# Shaping a nanobody against a cysteine methyltransferase

The target, a cysteine methyltransferase from an Anaerolineae bacterium: MPERNFFEKVWLVTLQIPRGRVTWYGAIAEMLDAPRAARTVGWALNALTPEQSQRIPWQRVINKAGRCSIRHAGLTPDDQQALLEEEGIEFDERGYTDFGRFGWEGLTPEEVRELLARGRLPWETDSISG

The starting nanobody: QVQLQESGGGLVQAGGSLRLSCAASGRTDRILISGWFRQAPGKEREFVAAVNWNDGSTYYADSVKGRFTISRDNAKNTVFLQMNSLKPEDTAVYYCAGLRFFRTTSIEGYYDYWGKGTQVTVSS

Computed backbone of the complex, before any changes:
Amino acid sequence: MPERNFFEKVWLVTLQIPRGRVTWYGAIAEMLDAPRAARTVGWALNALTPEQSQRIPWQRVINKAGRCSIRHAGLTPDDQQALLEEEGIEFDERGYTDFGRFGWEGLTPEEVRELLARGRLPWETDSISG
Amino acid sequence: QVQLQESGGGLVQAGGSLRLSCAASGRTDRILISGWFRQAPGKEREFVAAVNWNDGSTYYADSVKGRFTISRDNAKNTVFLQMNSLKPEDTAVYYCAGLRFFRTTSIEGYYDYWGKGTQVTVSS
Repeated sequence: MPERNFFEKVWLVTLQIPRGRVTWYGAIAEMLDAPRAARTVGWALNALTPEQSQRIPWQRVINKAGRCSIRHAGLTPDDQQALLEEEGIEFDERGYTDFGRFGWEGLTPEEVRELLARGRLPWETDSISG
Repeated sequence: QVQLQESGGGLVQAGGSLRLSCAASGRTDRILISGWFRQAPGKEREFVAAVNWNDGSTYYADSVKGRFTISRDNAKNTVFLQMNSLKPEDTAVYYCAGLRFFRTTSIEGYYDYWGKGTQVTVSS
């Protein structure tokens, strides 16, 4: 029975964000019943290793204003925006996107409970090799 | 909910090719992994291939590596299985499946959503 620390909970929720959709740090914090932990959500995403970053869609988490703000593994907010544009998300000339068009609806409390109870991170399901 | 519908099955001679499609409708945002499974008469269902929608990773059963290719549409509602160099032992009902999130099982285990299946018959 795995006990989940807050960073792992953030990664599990982030994994659920569909391609072509975004959410913000505070929305993840709210889903995890930690509404004041938006900064800690950012720290959790910044803590991903390069290998983990290939498997967790950290780029889909932006600030509440609709702008890319993460710095991760030597990547900049411009790099984050380019990844999202590849997914079909549109940003205006000032670097803001529209949550009305591209916002993720998030998970219900029941979906969060099931995810935290039964969900696994990608590297927890890999076979043991190398 | 999520509904999955396979198409593209049929009869083909050994050495031939088929392309299966799986169209998803409903809450398709609830699918992290799309997969193909198959079941021949009198045999257990077996994993064929899967793709992760977030990172694009693909996975194949050893028996189909190099012959089958899983892919997805940019619209993200359709997954394809290109089956080349078909053999009589590939004859089976092929099922499209969707997984909401990783669980304790491997990519080859339990899936949440299932199509009704499409028959593939490879004649010798």

The site brings together the target's L15 to R19 and a stretch running onward from E105, mixing hydrophobic side chains with many charged ones. From the nanobody's CDR1 loop, R27 and R30 form salt bridges with target E105 and E111. In CDR2, N54 hydrogen-bonds to target R60 and the backbone of target L15. In CDR3, R100, F101 and F102 lie along the target from E114 to T125.

Residues are numbered sequentially along each chain, not by an antibody scheme, and every replacement is in the nanobody. All structures and effects described here are computed, not measured. Each mutant is compared with the working design, the best one so far.

## 1. F102->L

In CDR3, F102 rests against target L15, R120, P122 and T125 and shares a backbone hydrogen bond with R120. What does a leucine do here?

Prediction: The mutant is expected to be a stronger binder and becomes the working design. L102 keeps the backbone bond and touches target R120 and P122. With less packing than before, the gain may reflect an easier fit for the smaller side chain.

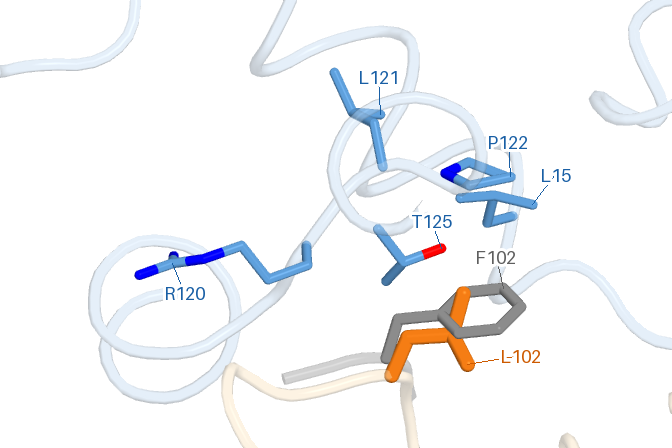
F102->L beside target L15, R120, P122 and T125, with the old side chain gray, the new one orange and target residues blue. Throughout, dashed lines are the polar contacts of just the one model drawn; the text counts only contacts that most of the models share.

## 2. T104->E

CDR3's T104 only grazes target R120. How does a glutamate fare?

Prediction: This replacement is expected to help, and it is kept. E104 forms a salt bridge with target R120, which probably outweighs the loss of packing between nanobody L102 and that arginine.

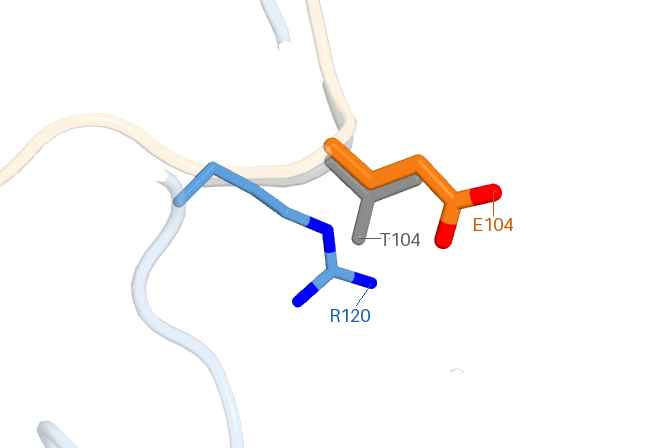
T104->E beside target R120.

## 3. F101->Y

The ring of F101 in CDR3 lies on target E114, L115, R118 and G119. What follows from adding a hydroxyl?

Prediction: The mutant underperforms in silico, so F101 stays. Tyrosine loses the contact with target E114 while keeping the rest, and nanobody R30 gains packing on target E111. The hydroxyl may seat the ring less comfortably in this design.

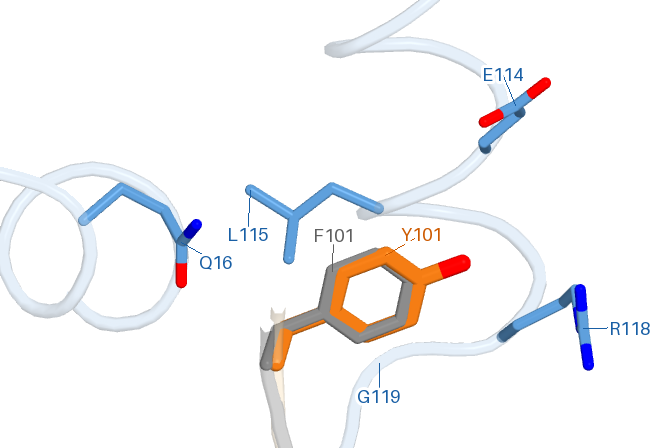
F101->Y among target Q16, E114, L115, R118 and G119.

## 4. S57->Y

S57 in CDR2 makes no lasting contact with the target. What if it becomes a much larger tyrosine?

Prediction: The replacement is predicted to improve binding and joins the working design. The pose shifts, Y57 lies against target R55, and nanobody D55 gains both packing and a salt bridge with the same arginine. An aromatic face suits arginine's flat end, so CDR2 plausibly gains a new anchor.

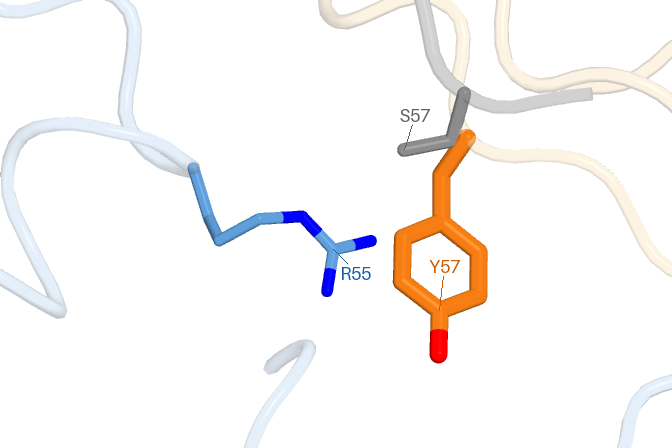
S57->Y beside target R55.

## 5. Y111->D

CDR3's Y111 makes only glancing contact with target I128. What happens with an aspartate in its place?

Prediction: The mutant is predicted to bind far worse and is dropped. D111 forms a salt bridge with target R36, but the nanobody sits in a different pose. The tyrosine may support the loop shape that the earlier pose needs, or the new charge may draw the nanobody elsewhere.

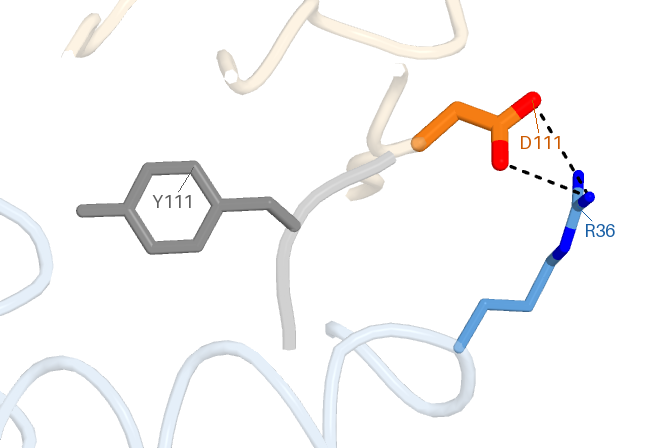
Y111->D near target R36, with the old binder laid onto the mutant's pose.

## 6. L102->R

In the working design, L102 touches target R120, P122 and T125 and keeps its backbone bond to R120. How does a long, charged arginine compare?

Prediction: It is expected to hurt greatly, and leucine stays. R102 retains the backbone bond, hydrogen-bonds to target T125 and forms a salt bridge with target D126, which nanobody Y57 and Y59 also reach. However, it gives up packing on target R120 and P122, and nanobody E104 loses its packing on R120. The added polar contacts apparently cannot replace a compact hydrophobic fit.

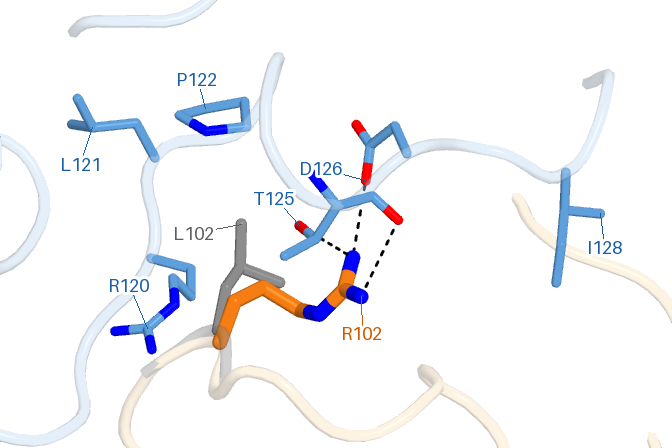
L102->R among target R120, P122, T125 and D126.

## 7. R100->K, L102->F and E104->Y

In CDR3, R100 pairs with target E114 and bonds through its backbone to target Q16. L102 sits against target R120, P122 and T125, while E104 leans on R120 and pairs with its charge. What comes of replacing all three?

Prediction: The mutant underperforms by a wide margin in silico and is set aside. The pose shifts and nanobody D29 leaves target P18. K100 keeps both of arginine's interactions but lies near the like charge of target R118, and F102 touches target L15 and P122. Y104 only brushes the target and forfeits the salt bridge. That loss and the repulsion are plausible costs, though no single replacement can be blamed.

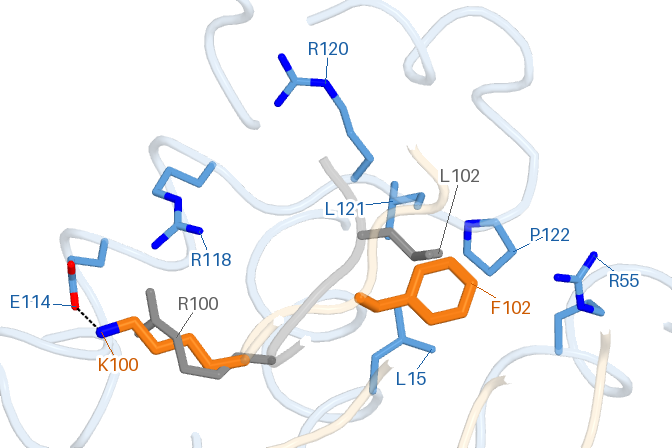
L102->F and R100->K near target L15, E114, R118, R120 and P122.

## 8. R100->Y and L102->Q

Nanobody R100 offers a charge to target E114, and L102 offers a nonpolar surface to target R120, P122 and T125. What do tyrosine and glutamine do in their places?

Prediction: Together they are predicted to impair binding severely, and neither is kept. No reliable pose emerges, so new contacts cannot be described. Removing a charge pair while making a hydrophobic contact polar may leave CDR3 with too little hold.

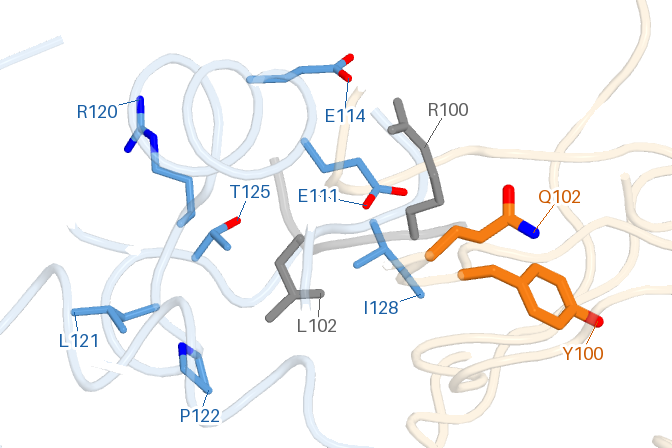
L102->Q and R100->Y laid onto the working design's pose, near target E114, R120, P122 and T125.

## 9. R100->N

Nanobody R100 meets target E114 with its side chain and target Q16 with its backbone. What if it alone changes, to asparagine?

Prediction: A weaker binder is expected, so R100 remains. The backbone bond survives, but the salt bridge disappears and the pose shifts. Arginine's reach and charge both seem useful here.

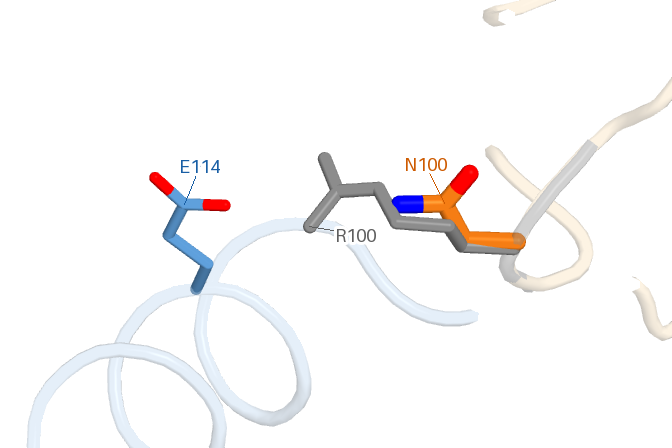
R100->N beside target E114.

## 10. R30->G, Y57->Q and R103->S

CDR1's R30 pairs with target E111, CDR2's Y57 rests on target R55, and CDR3's R103 touches target R118 despite their like charges. How does a change in every loop play out?

Prediction: The mutant is predicted to bind much worse and is discarded. Its placement on the target is uncertain. Any relief of repulsion is probably outweighed by the loss of a salt bridge and aromatic packing, but the effects cannot be separated.

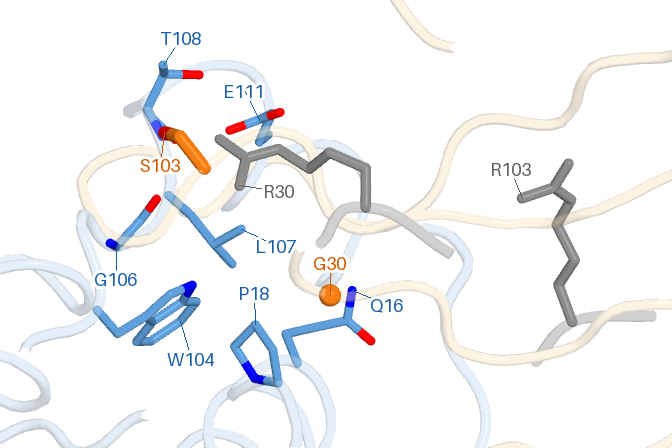
R103->S and R30->G laid onto the working design's pose, with target Q16, P18, W104 and E111.

## 11. F101->Y and Y110->D

In CDR3, F101 covers target E114, L115, R118 and G119, while Y110 has no consistent target partner. What does tyrosine at 101 do alongside aspartate at 110?

Prediction: The pair outperforms the working design in silico, and both are carried forward. Y101 touches target L115, R118 and G119, and D110 forms a salt bridge with R118. Nanobody N54 and Y57 gain packing on target L15 and D126 respectively, while nanobody E104 loses its packing on target R120. Since F101->Y alone underperforms in an earlier design, the new charge pair is the likelier source of the gain, although Y110->D is not tested alone.

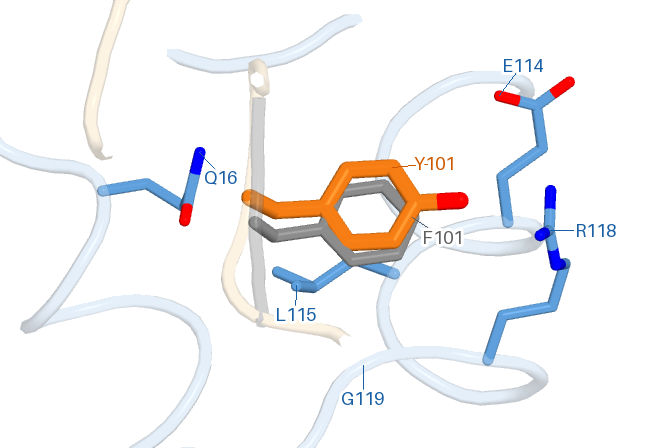
F101->Y with target Q16, E114, L115, R118 and G119.

## 12. R30->S, Y57->H and Y101->F

Nanobody R30 pairs with target E111, Y57 touches target R55 and D126, and Y101 lies on target L115, R118 and G119. What happens when each gets smaller?

Prediction: The result is expected to be a much weaker binder and is not kept. F101 regains target E114, but S30 holds nothing steadily and H57 keeps only target R55. Nanobody N54 trades its packing on target L15 and P57 and its bond to the R55 backbone for a bond to the L15 backbone. The losses in CDR1 and CDR2 are the likely cost, in unknown shares.

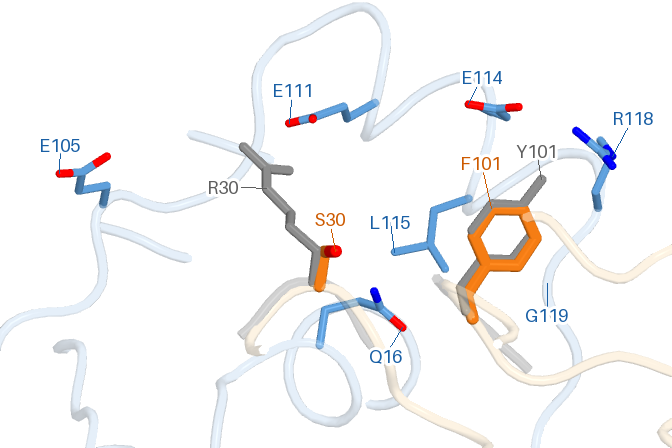
Y101->F and R30->S near target E111, E114, L115 and R118.

## 13. R27->F, Y59->L and E104->F

CDR1's R27 pairs with target E105, and CDR2's Y59 touches target S129. CDR3's E104 pairs with target R120 and touches target I128. How do nonpolar side chains serve at these positions?

Prediction: They are expected to hurt badly, and the working design stands. The mutant has no dependable pose. Removing salt bridges from separate loops is a plausible cause, though Y59->L may also contribute.

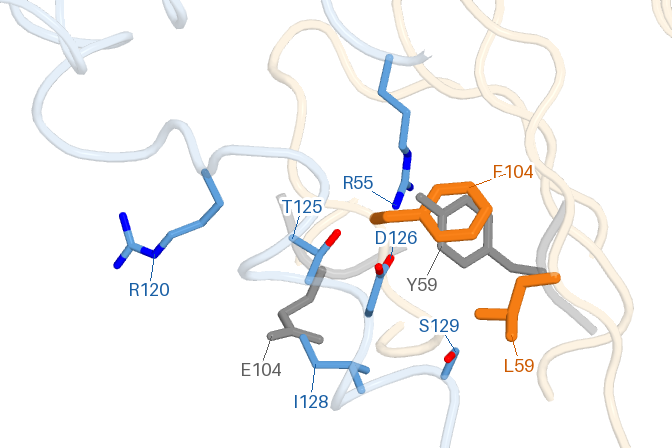
Y59->L and E104->F laid onto the working design's pose, near target R120, D126, I128 and S129.

## 14. D55->Q

In CDR2, D55 lies against target R55 and forms a salt bridge with it. What does a longer, neutral glutamine do?

Prediction: This single replacement is predicted to impair binding sharply, so D55 stays. The nanobody can no longer be placed with confidence, which suggests that the short acidic side chain is important for anchoring CDR2.

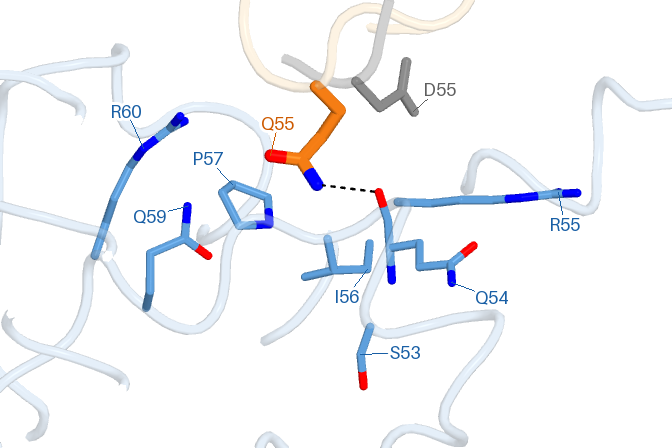
D55->Q beside target Q54, R55, P57 and R60.

## 15. Y101->V

Nanobody Y101 spreads over target L115, R118 and G119. How does a small, branched valine compare?

Prediction: The mutant is predicted to bind worse, and tyrosine is retained. V101 only skims target Q16, L115 and G119, and nanobody N54 loses its packing on L15. Valine is probably too short to cover the surface that either aromatic ring reaches.

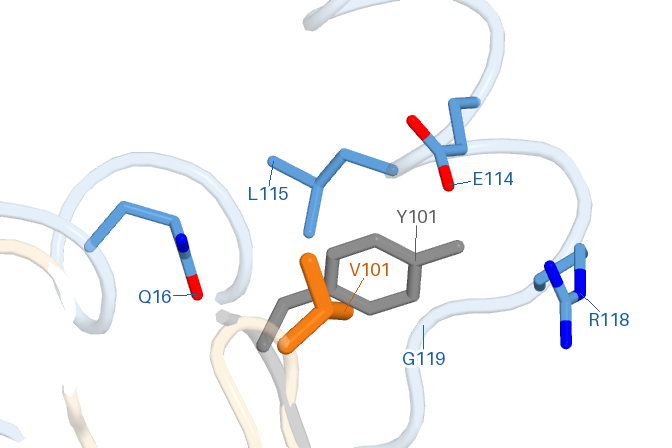
Y101->V among target Q16, L115, R118 and G119.

## 16. T105->V, E108->A and G109->E

None of these CDR3 residues stays in contact with the target. What does replacing them do?

Prediction: The mutant is predicted to bind better, and all three replacements are kept. The new residues make no steady target contact either, and nanobody L102 loses its packing on target T125. The contacts do not explain the gain.

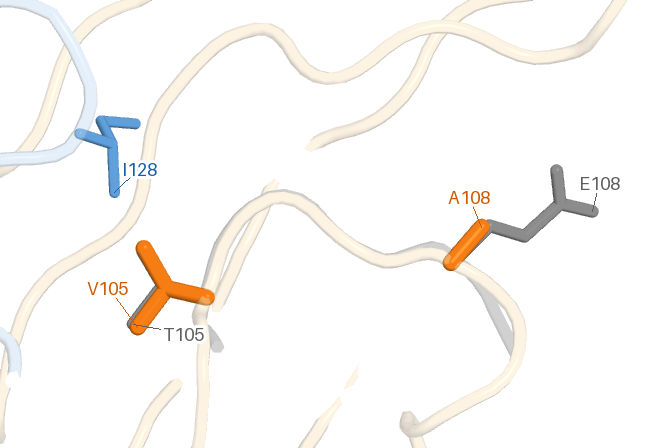
T105->V and E108->A with target I128.

## The resulting design

Mutant 16 is the best design overall: QVQLQESGGGLVQAGGSLRLSCAASGRTDRILISGWFRQAPGKEREFVAAVNWNDGYTYYADSVKGRFTISRDNAKNTVFLQMNSLKPEDTAVYYCAGLRYLREVSIAEDYDYWGKGTQVTVSS

It carries S57->Y, F101->Y, F102->L, T104->E, T105->V, E108->A, G109->E and Y110->D. It is predicted to bind far better than the starting nanobody, and its interface is modelled with confidence.

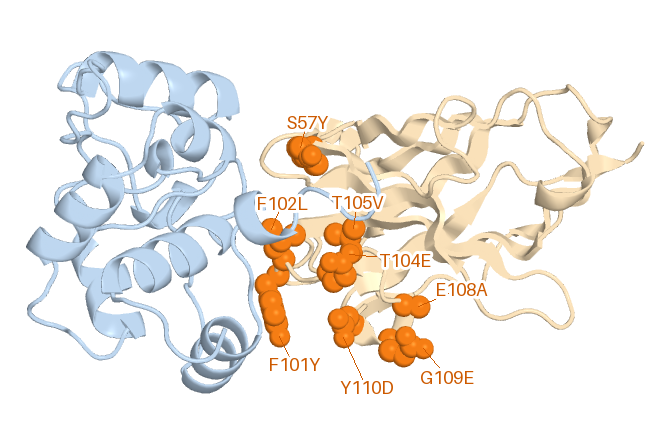
The final complex, with the target pale blue, the nanobody pale orange and side chains that differ from the start as orange spheres.

## What does this target want from a binder?

In CDR3, the predictions favor an aromatic ring at 101 over target L115, R118 and G119, with tyrosine's value relative to phenylalanine depending on the accompanying replacements. At 102 they favor a compact hydrophobic leucine against target P122, its backbone bonded to target R120.

Around this core they favor complementary charges. Nanobody D55 pairs with target R55, supported by the ring of nanobody Y57, and D110 pairs with target R118. CDR1's R27 and R30 meet target E105 and E111, though neither is replaced alone. Arginine at 100 and glutamate at 104 are also preferred where tested, but their salt bridges to target E114 and R120 are not among the final model's contacts.

The predictions argue against neutralizing these charged positions, shrinking 101, putting a charged or polar side chain at 102, or exchanging nanobody Y111 for aspartate. A new salt bridge is not enough in itself: it appears to help when it adds to the existing interface, and not when it costs the core packing or comes with a different pose.